# Designing a nanobody against a Rhodobacterales TonB family protein

An arginine on a helix marks this site on the target, a TonB family protein from Rhodobacterales. The site spans that helix and neighboring strands, and the binder is a nanobody. All structures and outcomes here are computed, not measured.

Target sequence: SASAGRAAARYPQAVNRHLSRLRRPSARFDGAAVIAFTVGPGGGLAALGVARSSGSAEFDGLALEHLRRAVPFPDPPPGAQLSYSVTVRGR

Starting nanobody: EVQLVESGGGLVQTGDSLRLSCAASGSSSRFDAMAWFRQAPGKQRELVARVTNGGYELYADFAKVRFTISRDTAKQTVYLQMSSLRPEDTAVYYCAVDLRNLLYWGQGTQVTVSS

The predicted pose of the binder on its target:
Amino acid sequence: SASAGRAAARYPQAVNRHLSRLRRPSARFDGAAVIAFTVGPGGGLAALGVARSSGSAEFDGLALEHLRRAVPFPDPPPGAQLSYSVTVRGR
Amino acid sequence: EVQLVESGGGLVQTGDSLRLSCAASGSSSRFDAMAWFRQAPGKQRELVARVTNGGYELYADFAKVRFTISRDTAKQTVYLQMSSLRPEDTAVYYCAVDLRNLLYWGQGTQVTVSS
């Protein structure tokens, strides 16, 4: 239905807002990691990994932990995109 | 009223790059986020990338590391830099802005990637 389609189209918005409200990694690092993830049932993480390293293994680890701290994500409606990546910046 | 004007679409070859831009107007308030979506024939409209007012960027899985969203908040303009384009990226690309939990949509710009 139009309502279900509208809810699914708004799920990325909910995910983005959810992540943006979390405390960012506390690092003095002039760089960024790209982290890929998949939201699972009930807002868990079905997948998590580094899609592009920051060049620092330490910062990559902090970036992964940032995503782990986001659990639970908002519960995805039927038909929503579930797989995303996010750029996690040090500063 | 919110108005969105997309540009930059076109016909390109596999491996090419394109830069899409979208100028938003018609709101005295700053948009909460700006985004790109795409829709191929027979498929649902899907997120490509979204950036919040605070600069937090989110990408669809297929766009990771190949596409970069950016914005010029002074001009209320959002960009999508697309690289390593593939035929499966062929779609109408829509600009969207989020204002107080409502999405407003542009008319779309066609991107066609040939083999």

Numbering is sequential along each chain, and all mutations are in the nanobody. At the start, its CDR2 lies across helix and strand, while D98 and N101 of CDR3 meet that arginine, the target's R17.

## Round 1: Y56H, Y59T, L102V

Y56H, Y59T and L102V yield a binder predicted to grip the target far less firmly than the starting design does. No reliable pose emerges. In CDR2, Y56 originally rests against the target's L19, S20, R24 and V86, a partly hydrophobic patch that a smaller, polar histidine may cover poorly. The three effects cannot be separated.

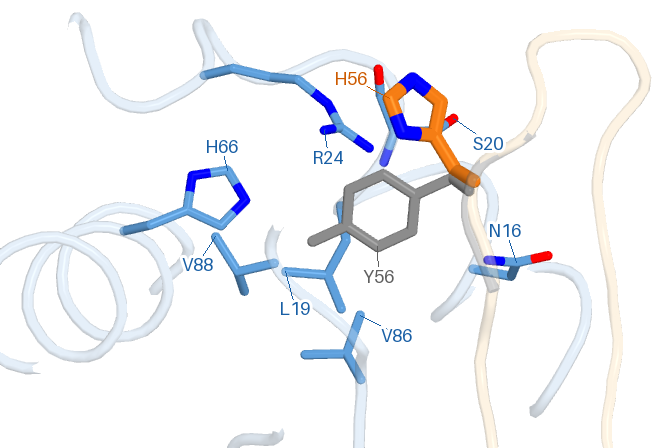
Y56H laid onto the earlier pose near target L19, S20 and V86, with the old side chain gray, the new one orange and target residues blue. Throughout, dashed lines are the polar contacts of just the one model drawn; the text counts only contacts that most of the models share.

## Round 2: Y59V, L103I

With Y59V and L103I, the modelled interaction suffers. V59 keeps the backbone hydrogen bond to the target's S85, and I103 in CDR3 gains packing against target R10 and Q13. However, Y56 loses its backbone bond to target N16, so a small shift of CDR2 may be responsible.

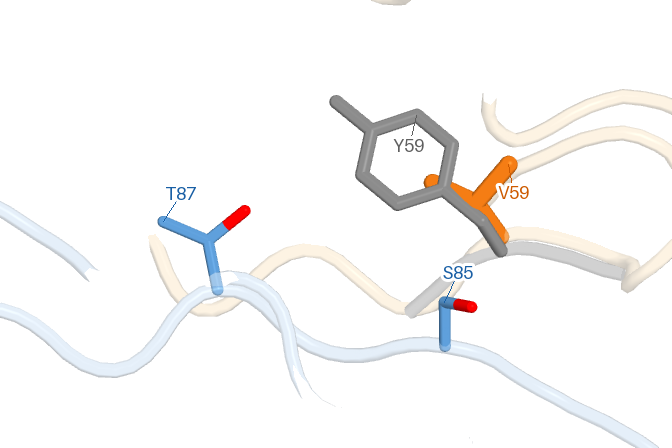
Y59V beside target S85 and T87.

## Round 3: R50S, N101Q

The outcome of R50S and N101Q is a predicted gain in binding. R50, in CDR2, holds a positive charge close to the target's R17. Serine removes that likely repulsion and hydrogen-bonds to target Q13 and N16. Q101 lies against R17, where asparagine made a hydrogen bond. Both mutations carry forward.

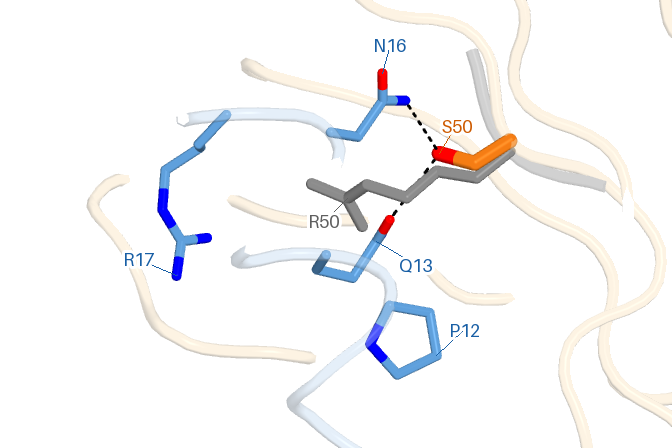
R50S with target Q13, N16 and R17.

## Round 4: E57D, L58G

Between the best design so far and the E57D, L58G variant, the model favors the former by a wide margin. The variant has no dependable pose. Glycine removes the CDR2 leucine that sits among the target's V15, N16, F37 and Y84, probably leaving a cavity. Aspartate may also be too short for E57's salt bridge to target R89.

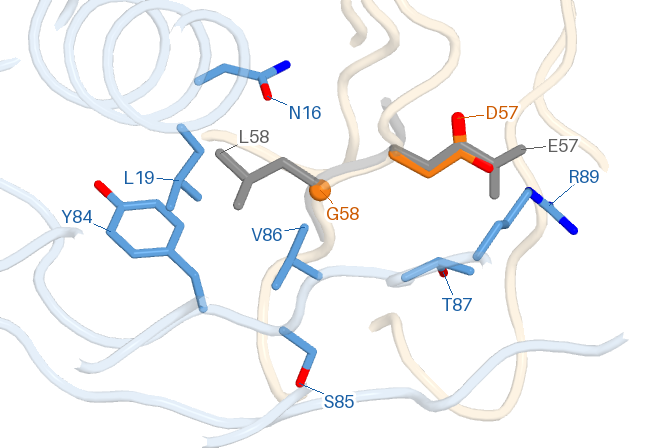
L58G and E57D laid onto the earlier pose near target N16, Y84 and R89.

## Round 5: Y56F, L102E

Following Y56F and L102E, predicted affinity increases. F56 gives up tyrosine's hydrogen bond to the target's H66 but packs against N16, L19, S20 and V86. In CDR3, E102 forms a salt bridge with target R10, where leucine had no lasting contact. Either could account for the gain, which comes despite E57 losing its bridge to target R89. Both are kept.

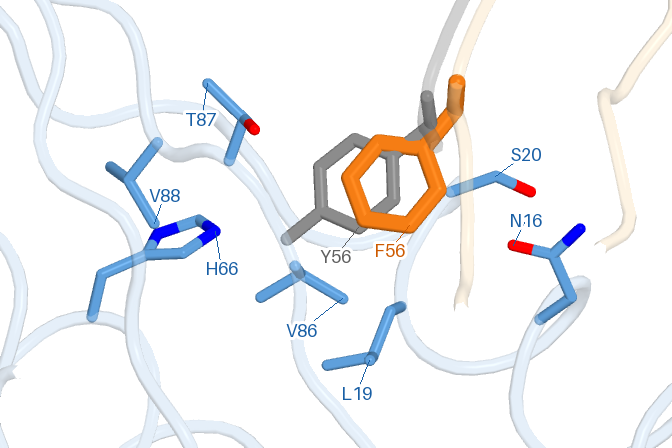
Y56F among target N16, L19, S20 and V86.

## Round 6: V51F, L58P, Y59N

Once V51F, L58P and Y59N are in the sequence, affinity is expected to be much lower. The model cannot place this binder with confidence. Proline replaces the leucine nestled against target V15, F37 and Y84, and may distort the backbone next to residue 59's bond with target S85. Phenylalanine adds bulk where V51 only grazes target N16.

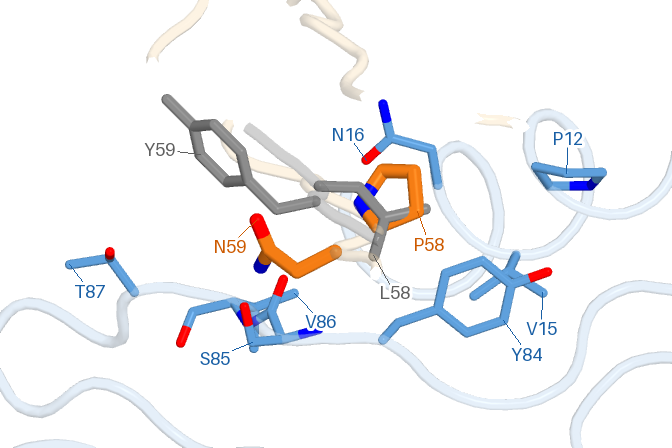
L58P and Y59N laid onto the earlier pose near target V15, Y84 and S85.

## Round 7: A35Q, L58S, Y59N

A35Q, L58S and Y59N give a binder predicted to hold the target far more weakly than the best design so far. Again the pose is uncertain. A35, in CDR1, only brushes target Q13. The likelier cause is a small, polar serine in leucine's hydrophobic seat, though L58 is never changed alone.

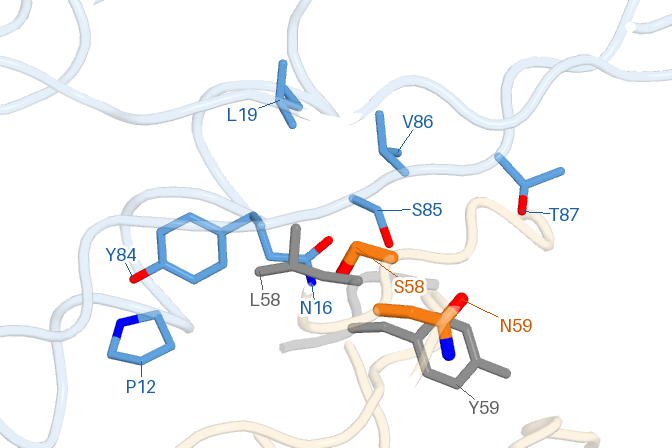
L58S and Y59N near target N16, Y84 and S85.

## Round 8: S50Y, Q101N

The computed interaction suffers badly with S50Y and Q101N. Y50 trades serine's hydrogen bonds to target Q13 and N16 for packing against them, while N101 adds a hydrogen bond to target R17. These contacts do not explain so large a drop.

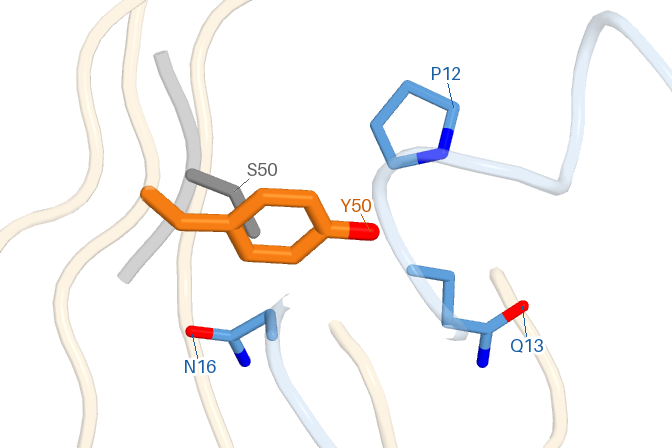
S50Y beside target P12, Q13 and N16.

## Round 9: F56I, Q101N

F56I and Q101N bring no real change in predicted binding. Of phenylalanine's four target partners, I56 keeps only S20, but the binder's T52 now packs against N16 and S20, and N101 hydrogen-bonds to target R17. Gains and losses may cancel. The round 5 design remains the best so far.

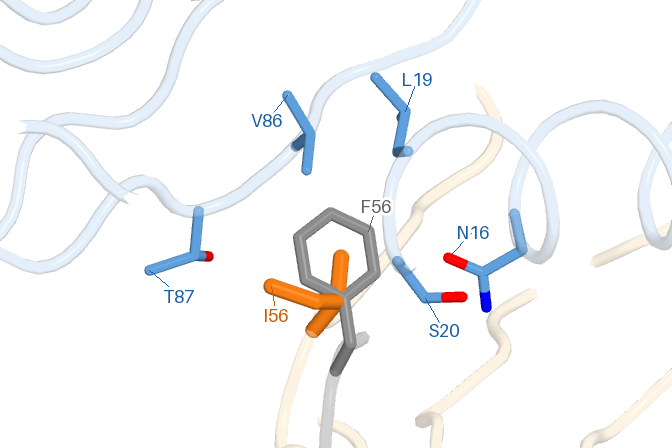
F56I near target L19, S20 and V86.

## Round 10: D98Q, E102D, L103T

Against the D98Q, E102D, L103T variant, the best design so far is much the better predicted binder. Neutral Q98 loses the salt bridge to target R17, and the shorter D102 loses the one to R10. T103 gives up leucine's packing on target R10 and Q13. CDR3 thus lets go of much of the helix, which plausibly explains the result.

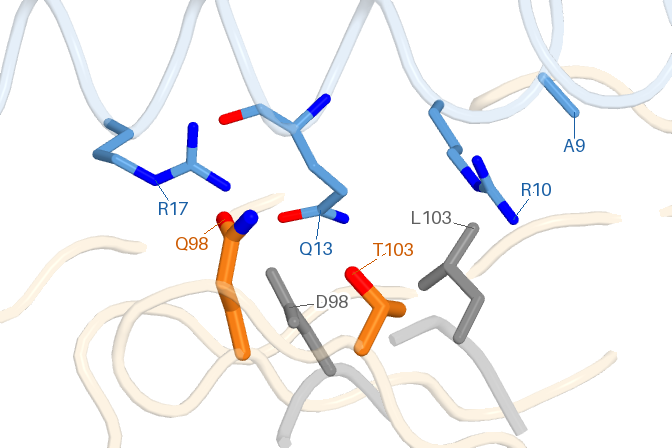
L103T and D98Q near target R10, Q13 and R17.

## Round 11: S50Y, F56M, Q101E

Modelled affinity rises following S50Y, F56M and Q101E. Y50 packs against target P12, Q13 and N16, and flexible M56 retains all four of phenylalanine's partners. E101 lies against target R17, whose charge it complements, and makes backbone hydrogen bonds with R10 and Q13. The binder's D32 also gains a salt bridge to R17. Given round 8, tyrosine's value seems to depend on its companions. All three carry forward.

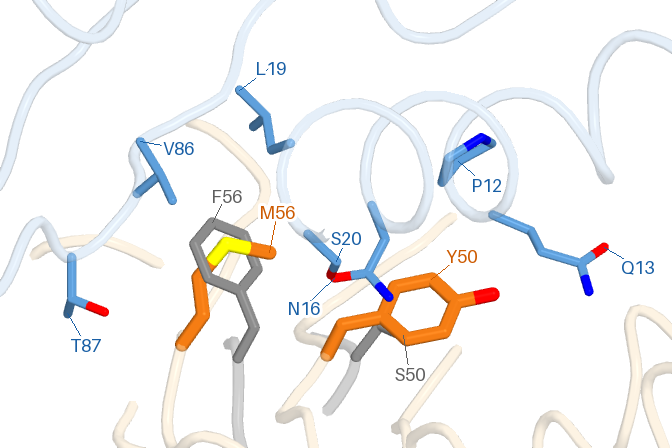
F56M and S50Y with target P12, Q13, N16, L19 and V86.

## Round 12: Y50K, G55P

With Y50K and G55P in place, expected affinity is far lower. No trustworthy pose is found. Lysine replaces the ring lying on target P12, Q13 and N16 and returns a positive charge to R17's neighborhood. Proline may disturb the CDR2 turn, where G55 makes a backbone bond to target R89.

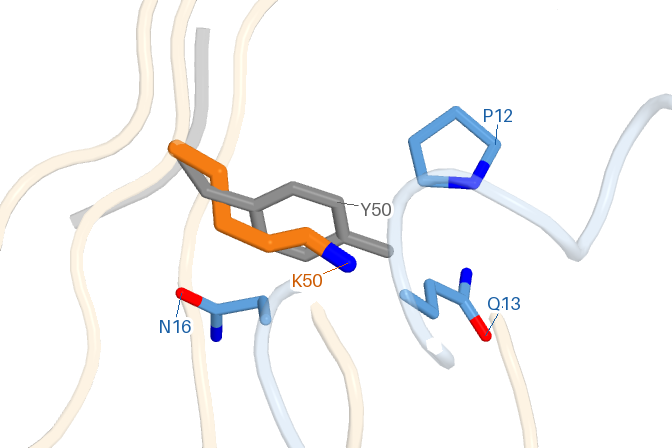
Y50K beside target P12, Q13 and N16.

## Round 13: Y50K, T52R, D98R

Y50K, T52R and D98R produce a binder with a much weaker predicted grip. It has no settled pose. All three add positive charge facing an arginine-bearing helix, and D98R turns the salt bridge with target R17 into a likely repulsion.

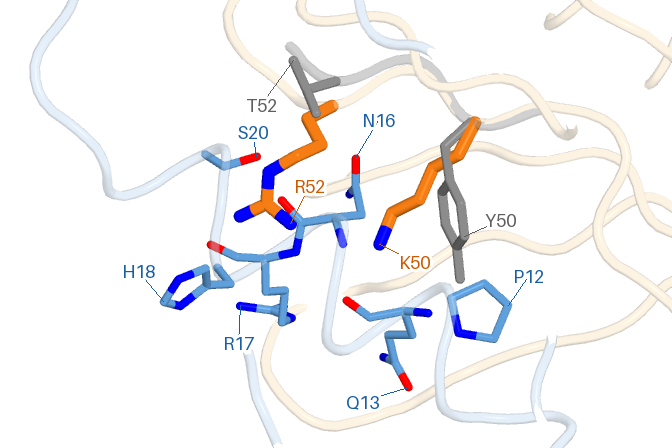
Y50K and T52R laid onto the earlier pose near target N16, R17 and S20.

## Round 14: Y50E, D98T, E101D

The predicted interaction weakens with Y50E, D98T and E101D. E50 hydrogen-bonds to target N16 but loses tyrosine's contact with P12. D101 gains a salt bridge to target R17, while the binder loses those from positions 98 and 32. Where the acids sit seems to matter as well as their charge.

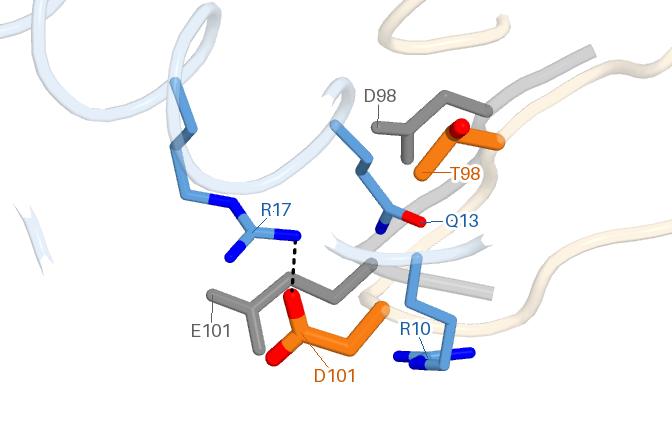
E101D and D98T with target R10, Q13 and R17.

## Round 15: Y50P, D98G, E102S

Y50P, D98G and E102S result in a large predicted loss of binding. The pose cannot be pinned down. Proline removes the ring that covers target P12, Q13 and N16, and glycine removes D98's links to Q13 and R17. E102 by now only skims target Q13, so its replacement probably matters less.

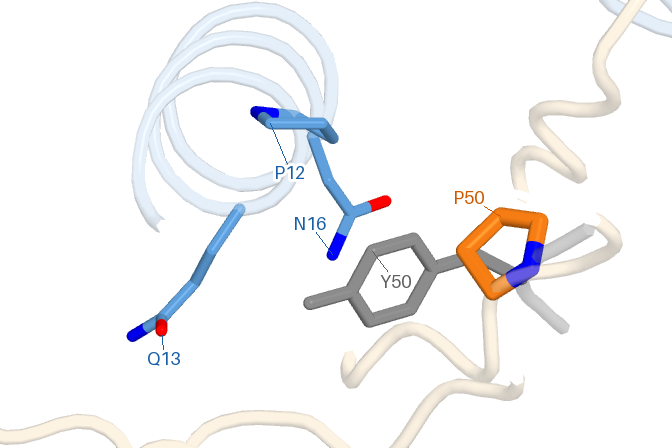
Y50P near target P12, Q13 and N16.

## Round 16: Y50R, M56Y

Of the best design so far and the Y50R, M56Y variant, the former is predicted to bind far better. Both mutations restore starting residues. Y56 regains its hydrogen bond to target H66, but R50 again sits near target R17, and D32's salt bridge to R17 disappears. Repulsion is a plausible cause.

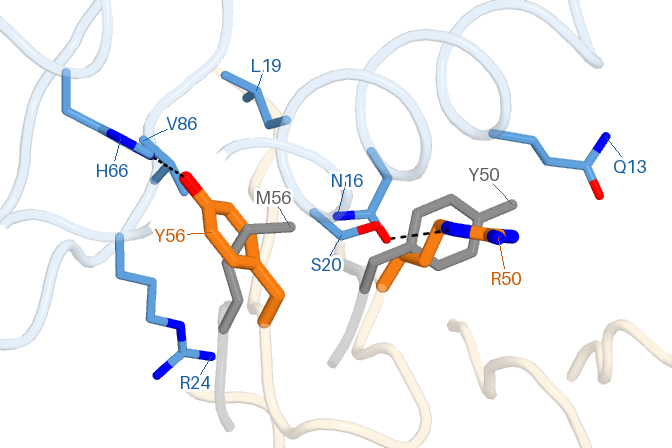
M56Y and Y50R with target N16, L19, H66 and V86.

## The best design overall

The round 11 design is the best, with a confidently modelled interface and far stronger predicted binding than the start. It carries R50Y, Y56M, N101E and L102E.

Final nanobody: EVQLVESGGGLVQTGDSLRLSCAASGSSSRFDAMAWFRQAPGKQRELVAYVTNGGMELYADFAKVRFTISRDTAKQTVYLQMSSLRPEDTAVYYCAVDLREELYWGQGTQVTVSS

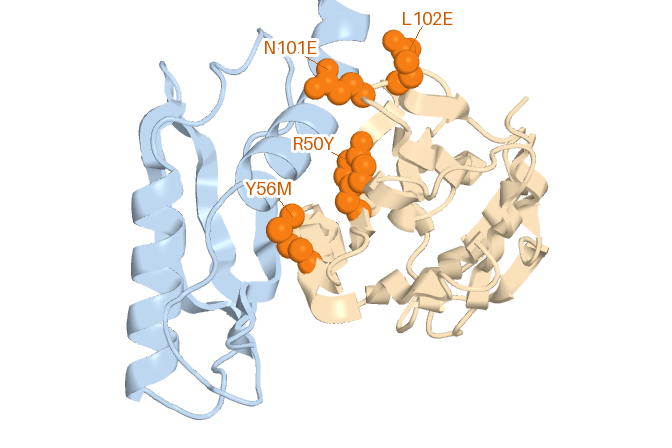
The final complex, with the target pale blue, the binder pale orange and side chains that differ from the start as orange spheres.

## What this target wants

The predictions favor acidic side chains around the target's R17, supplied by the binder's D32, D98 and E101. Every variant that replaces D98 fares worse. E102 is retained, though its bridge to target R10 does not persist. Position 50 does best uncharged, as serine or, in the right company, tyrosine.

Between helix and strand, the predictions favor leucine at 58 and a nonpolar residue at 56, where methionine or phenylalanine covers target L19 and V86. The backbones of binder E57, Y59 and D61 pair with target T87, S85 and S83, and framework L47 rests on target P12 and Y84.

Although these mutations are only tried in combination, the predictions argue against positive charge facing the helix, proline in CDR2, a smaller residue at 58 and replacing Y59.